A binder at this site has to cover a face of β-strands where lysines and glutamates sit among aliphatic and aromatic side chains. The chemical problem is that burying nonpolar surface is generally favorable, while stripping water from the neighboring charges is costly. The target was a DUF3630 domain-containing protein from Alteromonadales, possibly a single domain of it.

Target sequence: MFGTSTVLLGSETDDKLFEALKIVLASFGATVKEKNYNVVGSQEISVWEANINSKKIKIYSETYEGLSIKGSTELVNKIQAKVAEQVAI

Starting minibinder, 93 residues: SEEEELERRVREILRNMPREISATIYDFLAEYGDNPSEESYEKFKEEEKEDYGGVSEEVELIFEYVFRKGGSPEERKKLLEELLAEARRYRRQ

This is the structural model for those sequences.
């Protein structure tokens, strides 16, 4: 049984959204590292891995596809909600 | 034929690929994209089982297709990237 979700937070070009995600992850005490992937001479996707209390969150910034996160459903939903609150400020 | 049916099913996936599927393929490419092989895919599946409870049937079909069509690591990487690009094209229409 999968307790994993991938959700779209918004546009990959939305600087406020990305900043909100960073603030929210920091508030959870996340450690973040870059897991780079380059598609054949292209900057089509950037991947980061955040660790929160031994739980992994993958972060994907993909041209034309948006800013997404993947992880346990409970944690992903909490991050999504907090990011929405942060953006509304 | 089985090969024609496999290709048809993969193309159905591409037309409306869930983000979970593309994310999983990106995870594989990020770790094993330098040498995509049956051995690296098996290791990847073990990691996915530990981290996320396994891979979906759609992911299995895509990799089966890639391993049947791509005879070299370079061909397999290129094919995976082309499938992702085609899926993105469908999303942008």
């Amino acid at each position: 049984m999968f307790g994993t979700s991938t959700v779209l937070l918004g546009s990959e070009t939305d600087d406020k959204l990305f900043e909100a995600l960073k603030i929210v992850l920091a508030s959870f005490g996340a450690t973040v590292k870059e897991k780079n992937y380059n598609v054949v001479g292209s900057q089509e996707i950037s991947v980061w891995e955040a660790n929160i209390n031994s739980k992994k969150i993958k972060i994907y910034s993909e041209t034309y596809e948006g800013l997404s996160i993947k992880g346990s459903t409970e944690l992903v939903n909490k991050i999504q909600a907090k990011v929405a609150e942060q953006v509304a400020i | 034929s089985e090969e024609e049916e496999l290709e048809r099913r993969v193309r159905e996936i591409l037309r409306n690929m869930p983000r979970e599927i593309s994310a999983t393929i990106y995870d594989f490419l990020a770790e094993y994209g330098d040498n995509p092989s049956e051995e690296s895919y098996e290791k990847f599946k073990e990691e996915e089982k530990e981290d996320y409870g396994g891979v979906s049937e759609e992911v299995e079909l895509i990799f089966e297709y890639v391993f049947r069509k791509g005879g070299s690591p370079e061909e397999r990487k290129k094919l995976l990237e082309e499938l992702l690009a085609e899926a993105r094209r469908y999303r942008r229409q």

All structures and binding effects here were computed with a model, and none was measured. The binder met the target through helices 2, 3 and 5. Each variant was built on the best design so far, called the template, and compared with it.

## Variant 1: E81M

E81M, in binder helix 5, was predicted to be deleterious. The glutamate had only grazed the target's N38, V39 and V40, whereas methionine packed against V39 and V40. That looked like reasonable chemistry, so the contacts did not explain the loss.

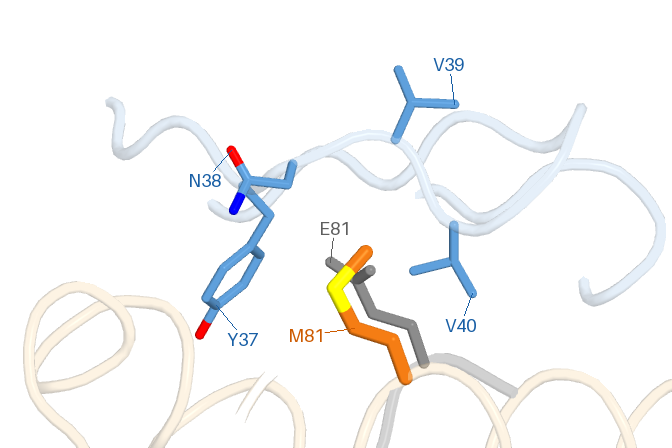
E81M beside target Y37, N38, V39 and V40, with the old side chain gray, the new one orange and target residues blue. In every panel, a dashed line is a polar contact in that particular model; only those that persist from model to model count as bonds in the text.

## Variant 2: E31K

With E31K in helix 2, predicted binding was weaker. E31 had formed a salt bridge with target K35, while the lysine found no stable partner. Losing that charge pair probably outweighed the packing gained elsewhere, on target T6 and V40.

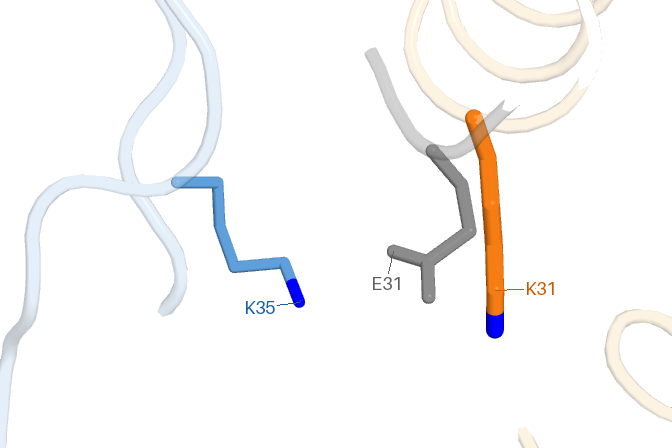
E31K shown with target K35.

## Variant 3: R91A

R91A, in helix 5, underperformed in silico. The arginine had lain against target E65 and paired with its charge, which alanine cannot do. The variant could not be placed reliably on the target, so this explanation remained tentative.

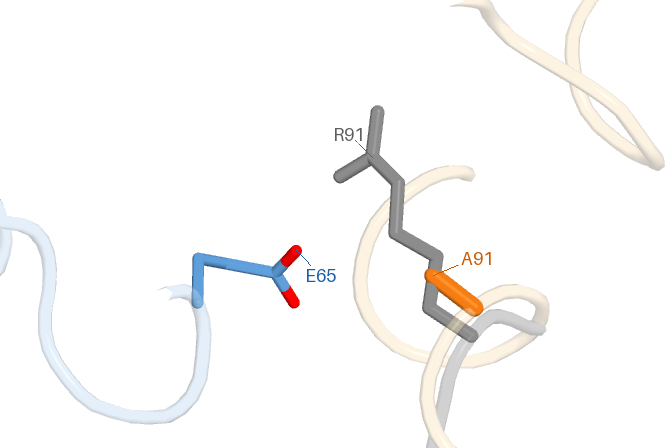
R91A overlaid on the template's pose, near target E65.

## Variant 4: Y52F

Predicted affinity increased with Y52F in helix 3, and this variant became the template. Phenylalanine kept the tyrosine's packing against target T4, K70 and G71, reached K56 and K58, and added a hydrogen bond from its backbone to T4. Removing the hydroxyl may have let the ring settle among the lysines' nonpolar stems.

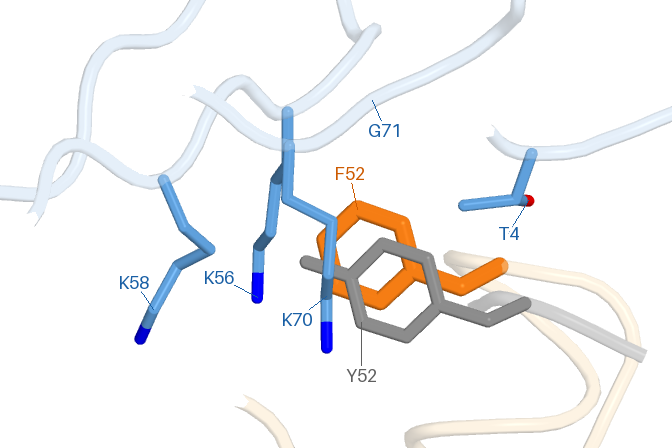
Y52F among target T4, K56, K58, K70 and G71.

## Variant 5: D27E and E48R

Combining D27E in helix 2 with E48R in helix 3 made predicted binding much weaker. D27 had formed salt bridges with target K58 and K70 and a hydrogen bond to Y60, but E27 merely rested against K58. Binder position 48 went from pairing with K70 to holding a positive charge near K58 and K70. Either mutation could have hurt by leaving these lysines uncompensated.

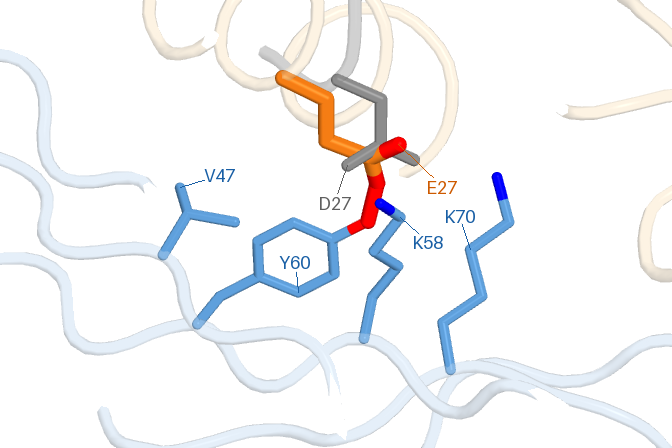
D27E with target V47, K58, Y60 and K70.

## Variant 6: Y26K

Y26K, in helix 2, was predicted to be neutral and was not kept. Tyrosine had contacted target Y37 and I45 and hydrogen-bonded to E62. Lysine lay along I45 and Y60 and formed a salt bridge with E62, apparently an even trade.

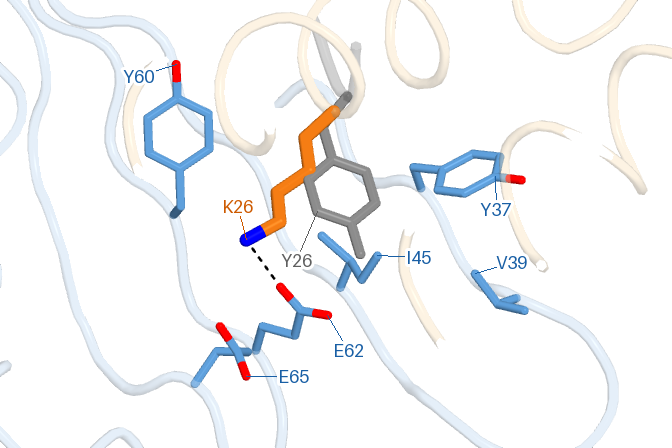
Y26K near target Y37, V39, I45, Y60, E62 and E65.

## Variant 7: Y26I

Y26I outperformed the template in silico and was carried forward. Isoleucine gave up the contacts with target Y37 and E62 and packed against I45 and Y60, while binder R88 also reached I45. Lysine had touched I45 and Y60 without a net gain, suggesting that a compact, uncharged side chain suited this patch better.

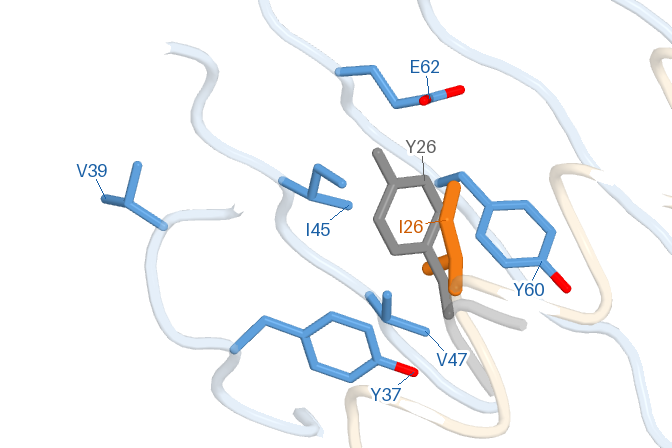
Y26I with target Y37, V39, I45, V47, Y60 and E62.

## Variant 8: E31D and R92L

E31D plus R92L was predicted to be beneficial, and both entered the template. In helix 2, D31 kept the salt bridge to target K35, though close to the like charge of E49. In helix 5, L92 only brushed target Y64, where arginine had paired with E65. Binder R19 also gained a salt bridge to target E62. Neither mutation could be credited alone.

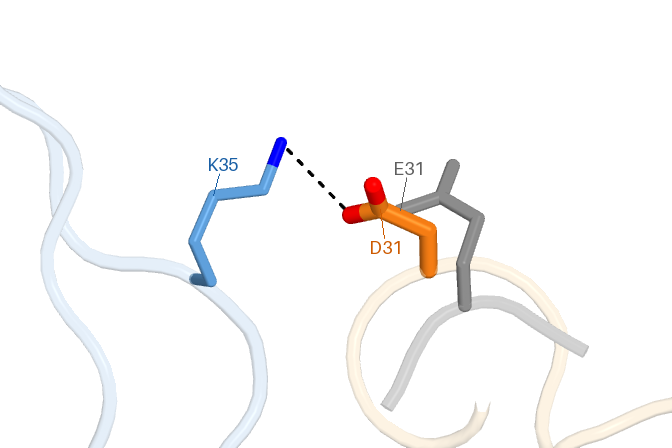
E31D next to target K35.

## Variant 9: L84Q

Predicted affinity decreased sharply with L84Q in helix 5. Leucine had packed against V40 in a target loop, while glutamine hardly reached I45 and E62. The polar amide was probably a poor partner for valine. Nearby, target E62 switched its pairing from binder R19 to R91.

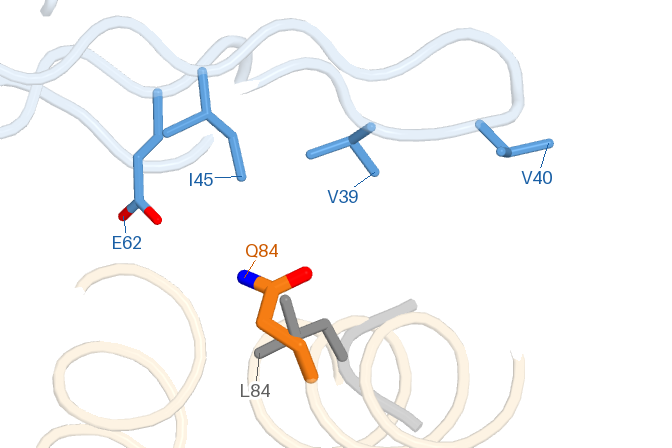
L84Q near target V39, V40, I45 and E62.

## Variant 10: D27E and E81R

D27E with E81R underperformed by a wide margin in silico. E27 retained the bonds to target Y60 and K70 but lost the salt bridge to K58. Binder position 81 exchanged packing on target V40 for hydrogen bonds to the backbone of N38 and V39. Both D27E variants had now fared badly, hinting that glutamate was too long, although neither isolated it.

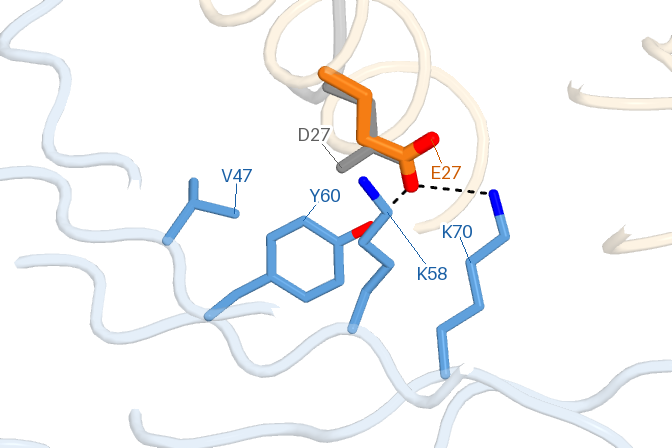
D27E alongside target V47, K58, Y60 and K70.

## Variant 11: I26W

I26W was predicted to be strongly deleterious. Tryptophan contacted target Y37, V39 and I45 and hydrogen-bonded to E62, but lost isoleucine's packing against Y60. The original tyrosine had behaved similarly, so large rings may have been unable to fit the space by I45 and Y60.

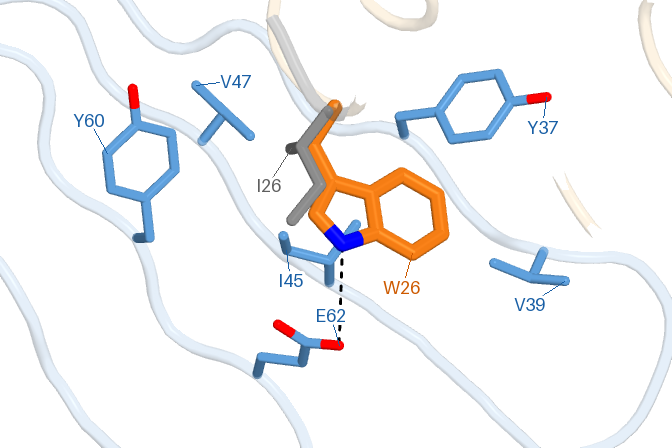
I26W among target Y37, V39, I45, V47, Y60 and E62.

## Variant 12: E20Q, A23I and D51Y

Together, E20Q, A23I and D51Y gave stronger predicted binding, and all three were kept. In helix 2, position 20 lost its faint contact with target T6, while I23 extended alanine's packing on Y60 to include K70. In helix 3, Y51 still lay against target K56, without aspartate's salt bridge. Added nonpolar contact plausibly helped, but the individual contributions were not separated.

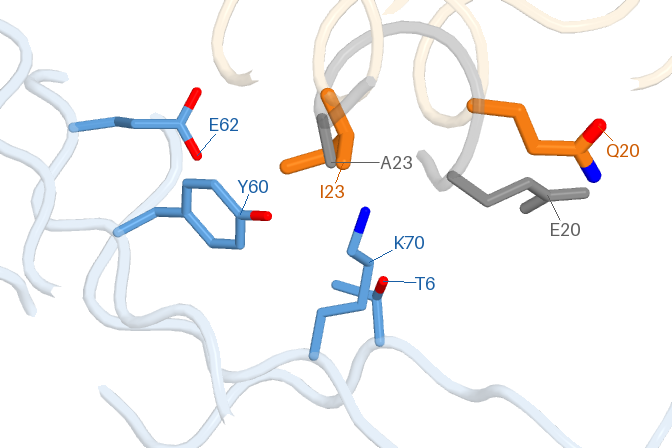
A23I and E20Q with target T6, Y60, E62 and K70.

## Variant 13: D27N and L92A

Predicted binding was far weaker with D27N and L92A. Asparagine, similar to aspartate in size but neutral, kept the hydrogen bond to target Y60 and lost the salt bridges to K58 and K70. The missing charge was a likely cause, but A92 also lost the packing that leucine had by then made with target Y64 and E65.

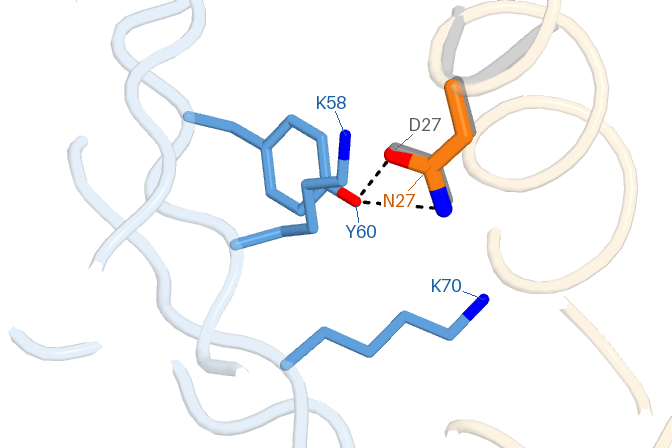
D27N beside target K58, Y60 and K70.

## Variant 14: F52M

F52M caused a large decrease in predicted affinity. Of the ring's target partners, methionine retained only K70, and the backbone hydrogen bond to T4 disappeared, as did binder E48's salt bridge to K70. A flexible chain apparently could not replace the broad, rigid ring.

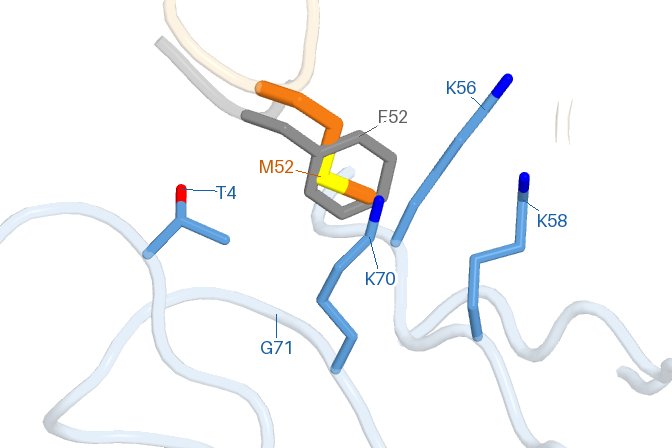
F52M with target T4, K56, K58, K70 and G71.

## Variant 15: E48R

On its own, E48R was predicted to be highly deleterious. A salt bridge to target K70 gave way to a positive charge beside that lysine, and binder R19 lost its pairing with target E65. Repulsion was the simplest explanation, and it also fitted variant 5.

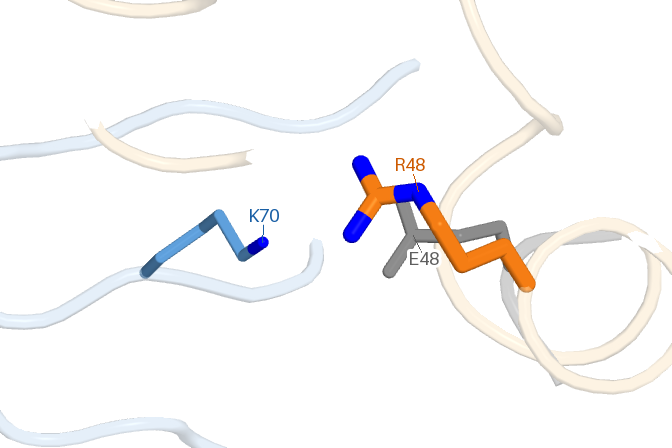
E48R shown with target K70.

## Variant 16: R19H and G53N

R19H in helix 2, combined with the loop mutation G53N, underperformed in silico. Arginine had formed salt bridges with target E62 and E65 and a hydrogen bond to S68, whereas the shorter, mostly neutral histidine just hydrogen-bonded to E62. N53 turned glycine's glancing contact into packing on target G3 and T4 and a backbone hydrogen bond to T4, but binder F52 lost its own bond there. Either change might have been responsible.

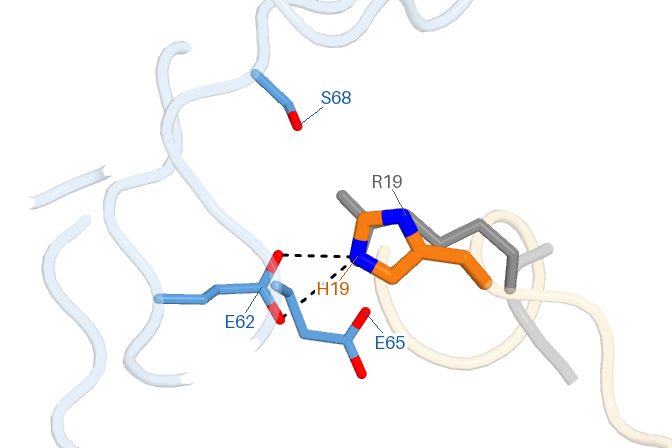
R19H near target E62, E65 and S68.

## Variant 17: L29W and L92V

With L29W and L92V, predicted affinity decreased. In helix 2, position 29 moved its packing from target Y37 to N38 and V40, and neighboring binder A30 lost contact with target K35. Binder V92, perhaps too short, no longer reached target Y64 and E65. The two effects could not be disentangled.

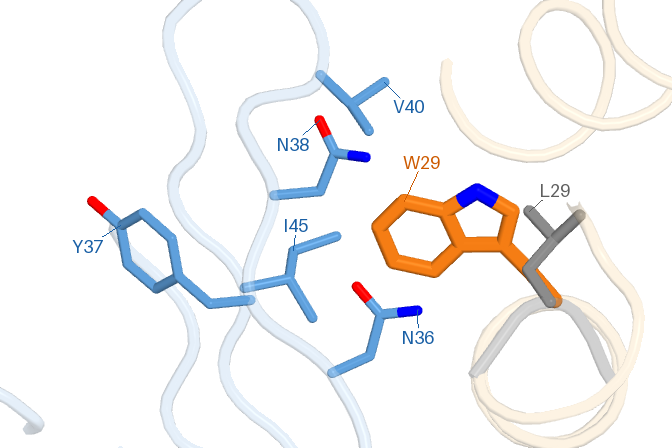
L29W with target N36, Y37, N38, V40 and I45.

## The final design and what the predictions favor

Variant 12 was the best overall, with far stronger predicted binding than the start and a confidently modelled interface. It carried E20Q, A23I, Y26I, E31D, D51Y, Y52F and R92L.

Final sequence: SEEEELERRVREILRNMPRQISITIIDFLADYGDNPSEESYEKFKEEEKEYFGGVSEEVELIFEYVFRKGGSPEERKKLLEELLAEARRYRLQ

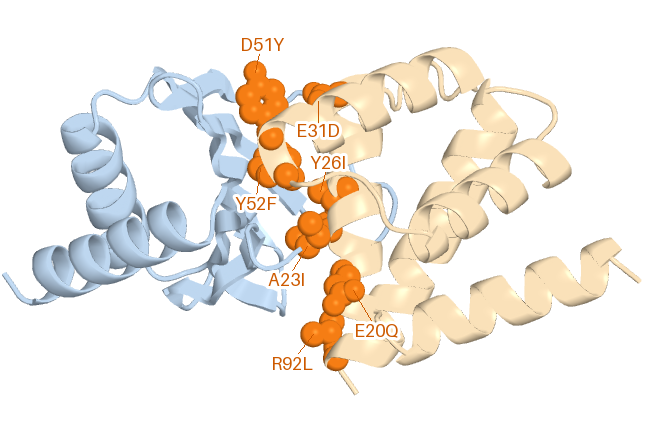
The final complex, with the target pale blue, the binder pale orange and side chains that differ from the start as orange spheres.

The predictions favor nonpolar packing of the appropriate shape. The clearest cases were binder F52 between target T4 and the lysine stems, a compact I26 on target I45 and Y60, and L84, which met target V40 when it was tested. Binder I23, L29, Y51 and L92 added packing, but were only tested in combinations.

They also favor complementary charges. Acidic binder residues faced the target's lysines: D27 at K58 and K70, E48 at K70, and D31 at K35. Binder arginines R19, R88 and R91 served the target's E62 and E65.

The predictions argue against positive charge at binder positions 31 and 48, tryptophan at 26, methionine at 52 or 81, glutamine at 84 and alanine at 91. Less directly, they suggest preserving both the length and the charge of D27.